# Substitutions in a minibinder against kynureninase

The target is kynureninase from an Acidimicrobiaceae bacterium.

Target sequence: MLLDAGMERVYEKSVALSERFIQLSDQQLTTLGFDVRSPRNSDQRGSHVALFHPYAQAVGLALINEQAVIPDFRPPDLLRFGFAPLYTSFADVDATVDRIVDVVEGGGIDRWRDENPLVP

Starting binder: GFKYKNYNYGKFVKIGDYEIKGVDVLDGKGTILDFDYRKVSDKNKIIFAAQIEVDENDNIISAYKTPKASMINVKKISKEEAEELLEVLKEFLQ

Computed backbone of the complex, before any changes:
């Protein structure tokens, strides 16, 4: 059915968006302290990609307040990024990675790391 | 272990006293179960972003929640509630 083929293409784009985000994260974010925690095999994960950072909360606050990027904070130390295939271009994925880089290289962690420290 | 199950991330599934959605299986020190949940009994239907990390024997290493979209109200999940949620997650991922 035509609807079945359409859903397959939507799923294929969803996988491609997350794979591009993972690839760019590996290339540009690892040296900034990020680590991909989602399985690399797309069959073992959903459409979101989880990034570890020891200052994930500060990065998230900086992204929300300074870059208009709204990551999904997963306590205590993960930021999760989702790219809806119906509304997201590959250029949007690239821009998201650029904004993460800008926040970290621009000192965003220092600006935000004391706003809400985690309590053991 | 736990294996990811493809599902509709936007739809809550009721299992026992909880409604669950968005279950991901992530790599940490052990296995991280990352999900949203709310209690059936909660009249306000507060949605929590939550993570439960387990070791290779399904012992709970840590369990955290925050009201969804909040970054300032991180709380530990009690051991009793985390154990209940772990059983719910096992059923969800069957």
């Amino acid at each position: 059915m035509l609807l079945d083929a359409g859903m397959e293409r939507v799923y294929e784009k969803s996988v491609a968006l997350s794979e591009r985000f993972i690839q760019l994260s590996d290339q540009q974010l690892t040296t900034l302290g990020f680590d991909v925690r989602s399985p690399r095999n797309s069959d073992q994960r959903g459409s979101h990609v989880a990034l570890f950072h020891p200052y994930a909360q500060a990065v998230g606050l900086a992204l929300i307040n300074e870059q208009a990027v709204i990551p999904d904070f997963r306590p205590p130390d993960l930021l999760r990024f989702g790219f809806a295939p119906l509304y997201t271009s590959f250029a949007d994925v690239d821009a998201t990675v650029d904004r993460i880089v800008d926040v970290v290289e621009g000192g965003g962690i220092d600006r935000w790391r004391d706003e809400n420290p985690l309590v053991p | 272990g736990f294996k990811y199950k493809n599902y509709n991330y936007g739809k809550f599934v009721k299992i026992g006293d909880y409604e669950i959605k968005g279950v991901d299986v992530l790599d940490g020190k052990g296995t991280i179960l990352d999900f949203d949940y709310r209690k059936v009994s909660d009249k306000n239907k507060i949605i929590f972003a939550a993570q439960i990390e387990v070791d290779e024997n399904d012992n709970i290493i840590s369990a955290y929640k925050t009201p969804k979209a909040s970054m300032i109200n991180v709380k530990k999940i009690s051991k009793e509630e985390a154990e209940e949620l772990l059983e719910v997650l096992k059923e969800f991922l069957q």

All structures and binding effects described here are computed estimates that only experiments could confirm.

## 1. S70Y and N73Y

With S70Y and N73Y, the binder is predicted to bind far less tightly. Loop residues Ser70 and Asn73 only graze target Phe73 and Asn116, respectively. The mutant cannot be placed reliably, perhaps because at least one bulky ring does not fit.

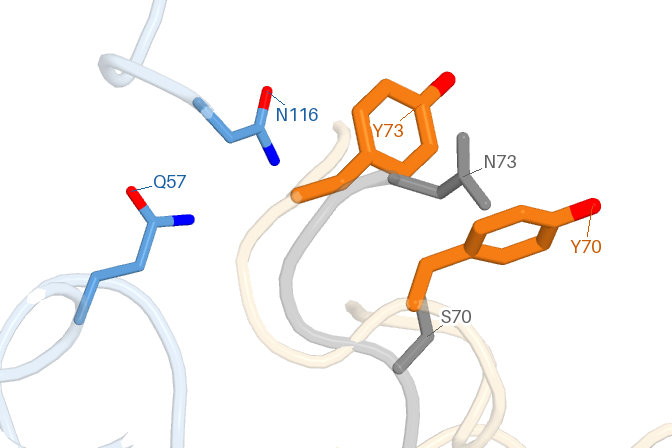
S70Y and N73Y overlaid on the earlier pose, with old side chains gray, new ones orange, and target Gln57 and Asn116 blue. Dashes in these pictures mark polar contacts in a single prediction; the description keeps to bonds found in a majority of the models.

## 2. D34M and Y64R

Here D34M and Y64R are examined, and predicted binding is greatly diminished. On the binder's strands, Asp34 forms salt bridges with target Arg74 and Arg80, while Tyr64 rests on target Pro75 and Pro76. Both the acid and the ring disappear, and no dependable pose remains. Either loss could be responsible.

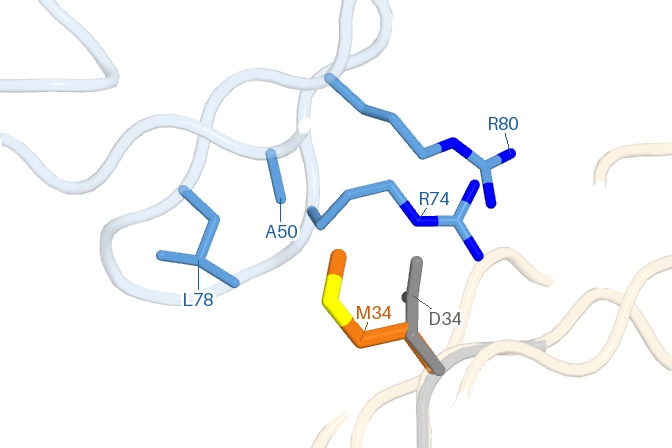
D34M overlaid on the earlier pose, near target Arg74 and Arg80.

## 3. Y64D

The Y64D mutant loses much of its predicted strength against the working design. Its position on the target is uncertain, but a short, charged aspartate is probably a poor replacement for a ring covering two nonpolar prolines.

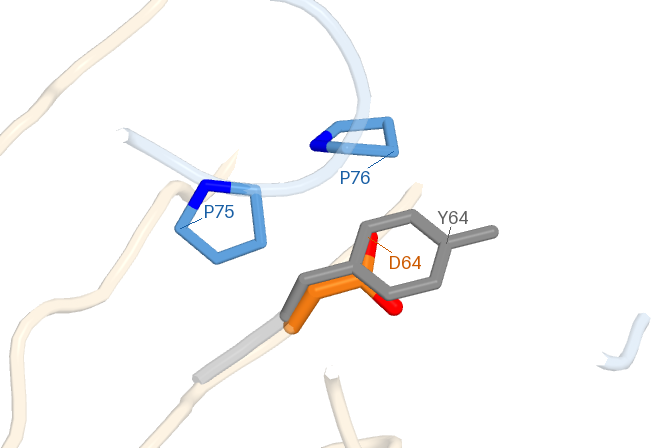
Y64D overlaid on the earlier pose, beside target Pro75 and Pro76.

## 4. T66F

For T66F, modelled binding deteriorates sharply. Thr66, on the same strand as Tyr64, lies against target Pro75. No convincing complex emerges with phenylalanine, which may be too large for this spot.

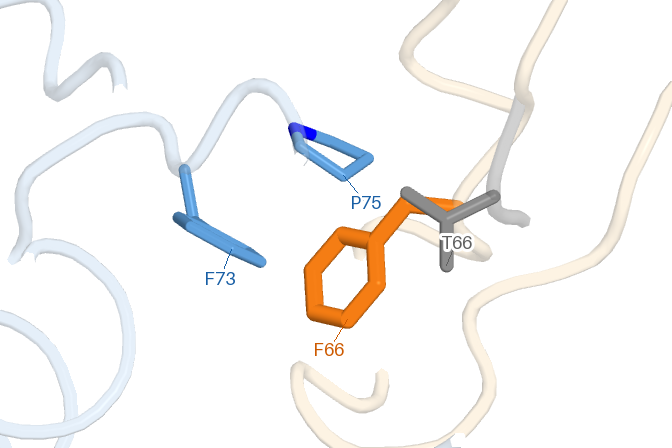
T66F with target Phe73 and Pro75.

## 5. K65E and T66S

Predicted binding with K65E and T66S worsens greatly. One reverses the charge of a strand residue that only brushes target Pro75; the other removes a methyl group from the threonine packed against that proline. The pose is unreliable, and their effects cannot be separated.

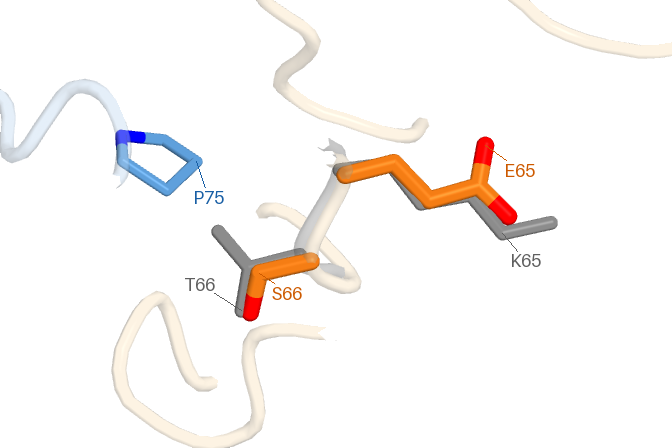
K65E and T66S overlaid on the earlier pose, near target Pro75.

## 6. D27R

As for D27R, the binder is predicted to end up binding better. Strand residue Asp27 makes a backbone-to-backbone hydrogen bond with target Arg37. Arginine keeps it, packs on Arg37, and adds a salt bridge to target Asp35 and a hydrogen bond to the backbone of target Val36.

Removing an acid near Asp35 and adding a longer side chain plausibly outweigh the nearby positive charges of target Arg37 and Arg40. The mutant becomes the working design.

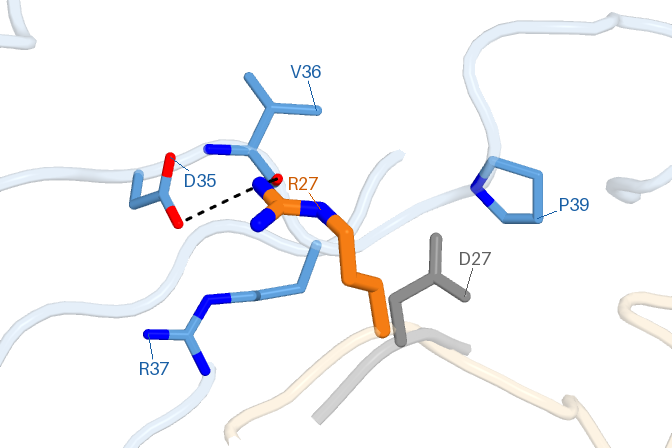
D27R with target Asp35, Val36, Arg37 and Pro39.

## 7. Q51N

Here Q51N is examined, and computed binding is enhanced. Strand residue Gln51 packs on target Pro75 and Leu78. The shorter asparagine gives up Leu78 but hydrogen-bonds to the backbone of Pro75, suggesting a better-placed amide. Binder Met71 also shifts its packing from target Gln57 to Ile64 and Pro71. Q51N is carried forward.

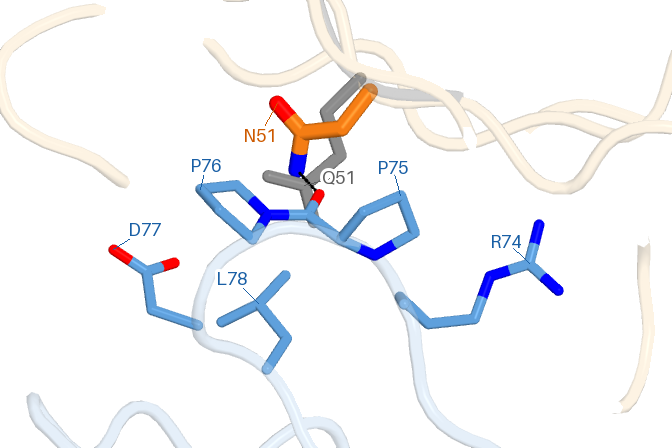
Q51N with target Arg74, Pro75, Pro76 and Leu78.

## 8. I72L

With I72L, the binder is predicted to bind about as tightly. Loop residue Ile72 packs on target Asn116, whereas leucine only skims target Gln57 and Leu61. The Asn116 contact therefore seems dispensable. The working design stays as it is.

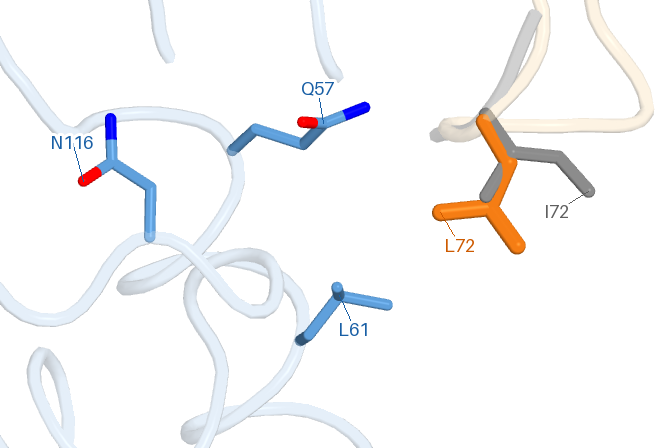
I72L with target Gln57, Leu61 and Asn116.

## 9. Y64E

The Y64E mutant loses considerable predicted strength. Glutamate still reaches target Pro76 but no longer covers Pro75, and binder Met71 loses its packing on target Ile64 and Pro71. As with aspartate, an acid seems ill suited to the proline surface.

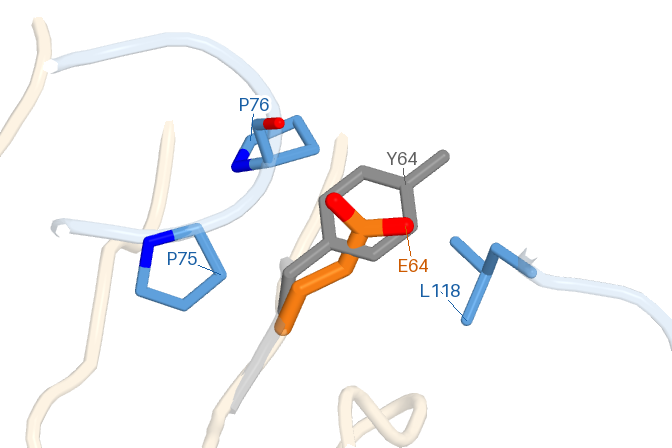
Y64E with target Pro75, Pro76 and Leu118.

## 10. Y4E

For Y4E, modelled binding deteriorates. Loop residue Tyr4 packs on target Pro39 and Gln44; glutamate retains only Pro39. A new backbone hydrogen bond between binder Asn6 and target Gln44 apparently cannot make up for the ring's broad surface.

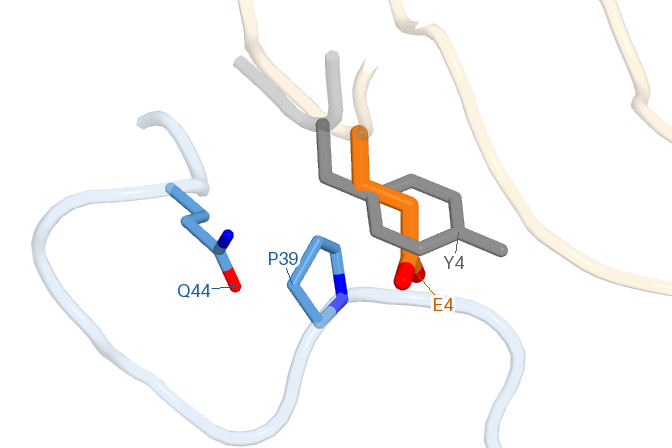
Y4E with target Pro39 and Gln44.

## 11. Y64F and K65N

Predicted binding with Y64F and K65N worsens greatly. Phenylalanine still covers target Pro75 and Pro76, and Asn65 grazes Pro75 as lysine does, so the local contacts do not explain the drop. The tyrosine hydroxyl, the lysine, or both may matter.

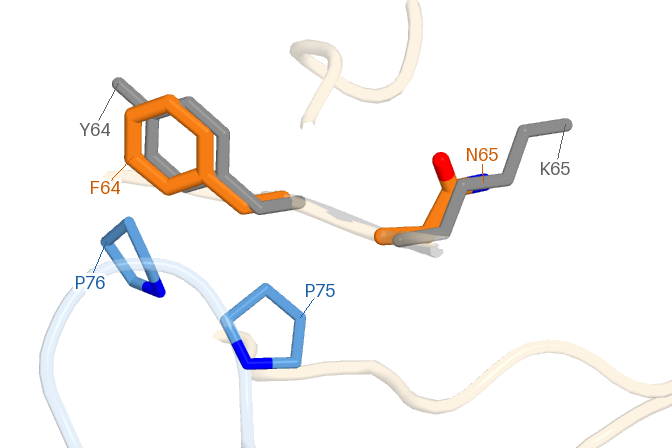
Y64F and K65N with target Pro75 and Pro76.

## 12. N51F and I72S

As for N51F and I72S, the binder is predicted to end up binding much worse, with no trustworthy pose. Phenylalanine cannot supply the hydrogen bond from Asn51 to target Pro75, and serine strips nonpolar bulk from the loop position facing target Asn116. Neither substitution is isolated.

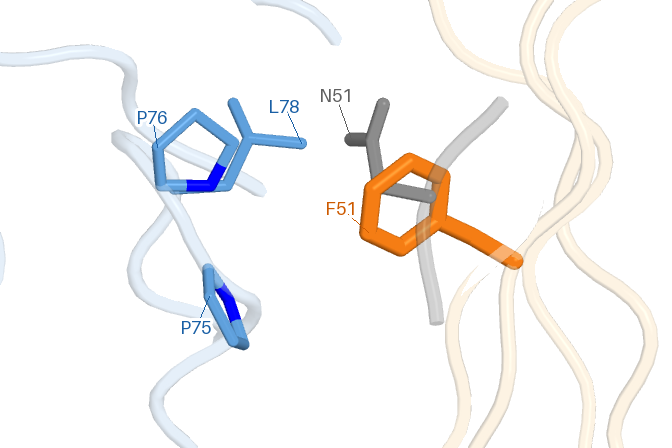
N51F with target Pro75, Pro76 and Leu78.

## 13. R27M

Here R27M is examined, and computed binding is essentially unaffected. Methionine loses the hydrogen bond to target Val36 but keeps the backbone bond to Arg37 and packs on Arg37 and Pro39. The earlier gain at this position may thus owe more to replacing aspartate with a long side chain than to positive charge. Arg27 is retained.

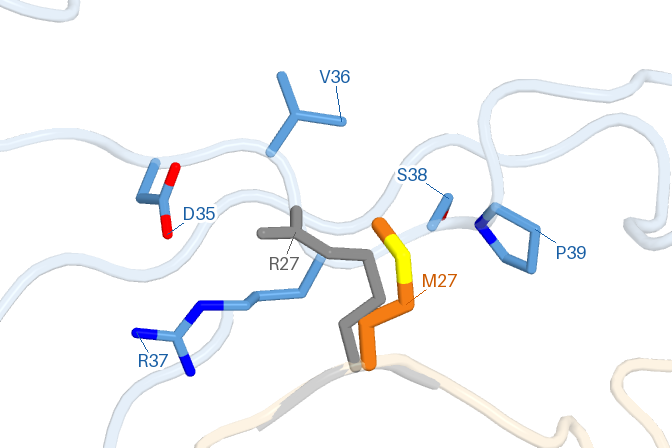
R27M with target Asp35, Val36, Arg37 and Pro39.

## 14. K11E

With K11E, the binder is expected to bind about as tightly. Neither side chain at this loop position touches the target consistently, which probably explains why the charge reversal is tolerated. It is not adopted.

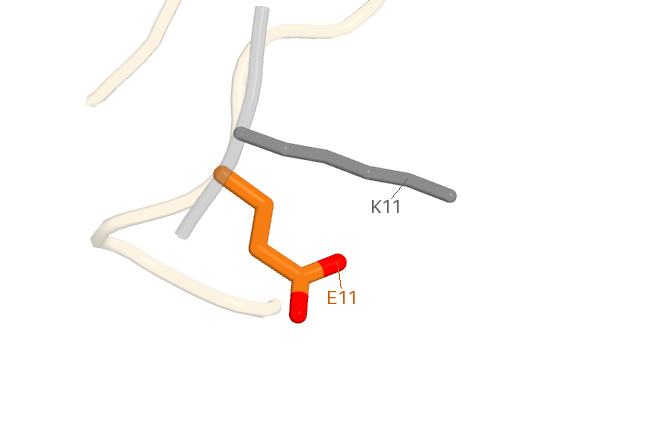
K11E, with no target residue close enough to draw.

## 15. V25I and I72L

The mutant combining V25I and I72L gains predicted strength over the working design. Strand residue Ile25, like valine, only brushes target Pro39, and Leu72 trades packing on target Asn116 for a slight contact with Gln57. Elsewhere, binder Tyr4 gains a hydrogen bond to the backbone of target Gly46.

Since I72L alone is neutral, V25I probably contributes, by itself or through the pairing, though its own contacts do not show how. Both substitutions enter the working design.

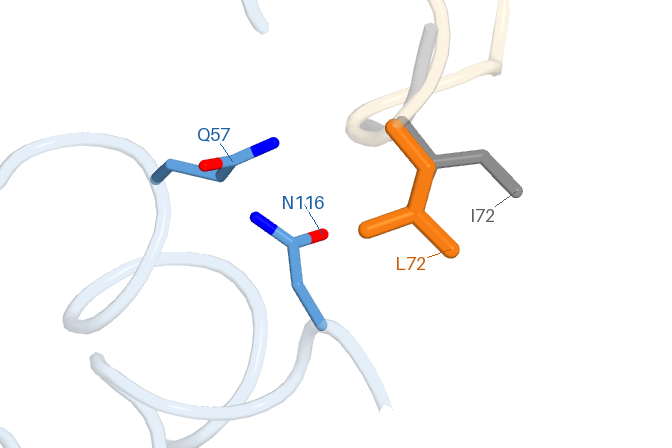
I72L with target Gln57 and Asn116.

## 16. S70Y

For S70Y, modelled binding deteriorates sharply. Serine's light touch on target Phe73 is lost, and tyrosine finds no lasting contact. So small a change hardly explains the drop; the ring may disturb the loop that carries binder Met71. S70Y could also suffice to explain the first mutant's result.

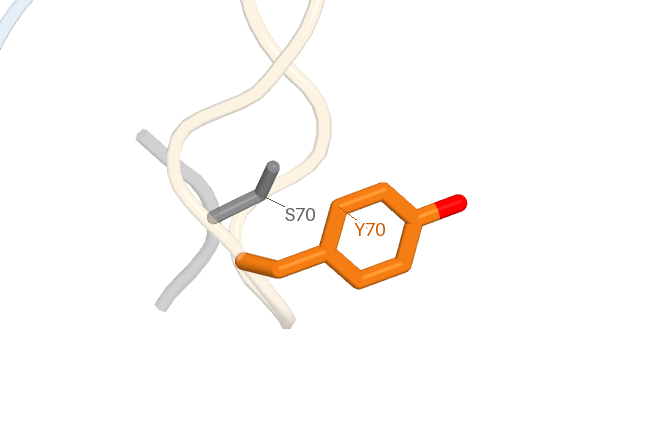
S70Y, with no target residue within drawing range.

## 17. A49S

Predicted binding with A49S worsens greatly. Strand residue Ala49 sits lightly against target Phe73, Arg74 and Pro75. Serine gains a hydrogen bond to Arg74, while binder Tyr4 loses its bond to target Gly46. Burying a hydroxyl here may cost more than the new bond returns.

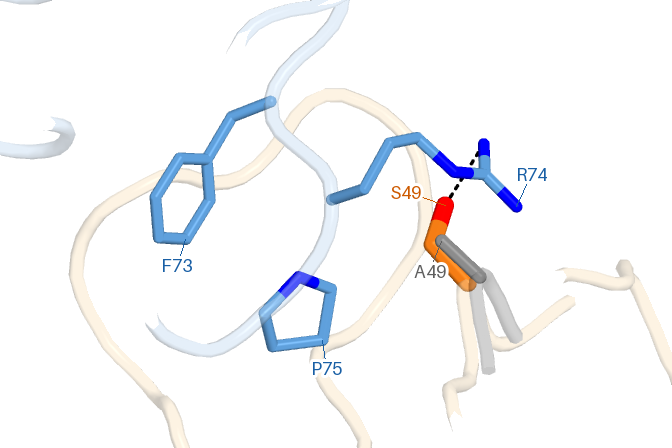
A49S with target Phe73, Arg74 and Pro75.

## 18. Y4T and Y9T

As for Y4T and Y9T, the binder is predicted to end up binding much worse. Tyr4 packs along target Gln44, Arg45 and Gly46 and hydrogen-bonds to Gly46, whereas threonine only grazes target Pro39 and Gln44. Loop position 9 loses its faint contact with Gly46. Losing the Tyr4 ring is a likely cause, consistent with Y4E, but Y9T may contribute.

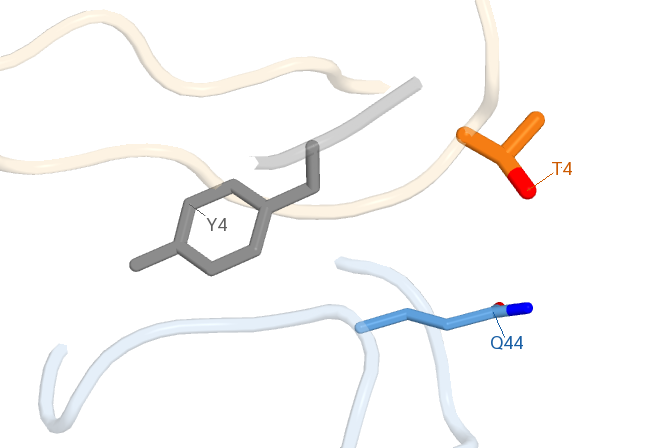
Y4T near target Gln44, with the earlier binder overlaid on the new pose.

## What the predictions favor

The best design carries V25I, D27R, Q51N and I72L. It has a confidently modelled interface and is predicted to bind far better than the starting binder.

Final binder: GFKYKNYNYGKFVKIGDYEIKGVDILRGKGTILDFDYRKVSDKNKIIFAANIEVDENDNIISAYKTPKASMLNVKKISKEEAEELLEVLKEFLQ

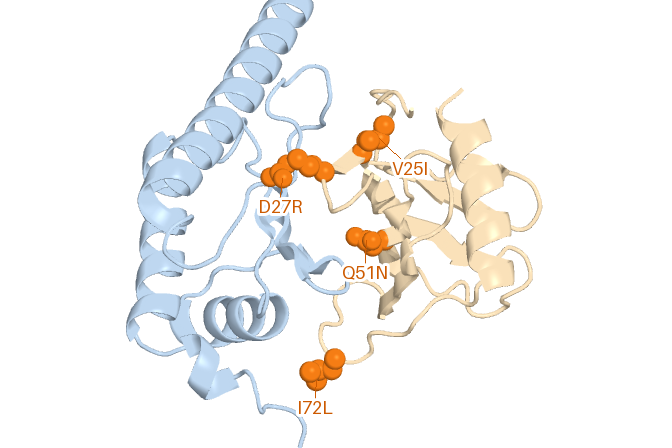
The final complex, with the target pale blue, the binder pale orange, and side chains that differ from the start as orange spheres.

The predictions favor close coverage of the target's Phe73–Pro76 segment. The binder supplies tyrosine at 64 over the prolines, a compact threonine at 66, alanine at 49, and asparagine at 51 to bond with the Pro75 backbone. Its Met71 and Val74, never varied, add nonpolar packing on target Phe73, and Met71 also reaches the helix bearing Gly60, Leu61 and Ile64.

Target Arg74 and Arg80 are met by binder Asp24, Asp34 and Asp36, although no mutant tests these acids singly. Near target Arg37, binder position 27 favors a long arginine or methionine over aspartate, with Leu26 packing alongside and isoleucine at 25 in the best combination. The target's Gln44–Gly46 loop favors tyrosine at binder position 4.

The substitutions to avoid are acids at binder positions 4 and 64, bulky rings at 66 and 70, and serine at 49, even though it offers an extra hydrogen bond.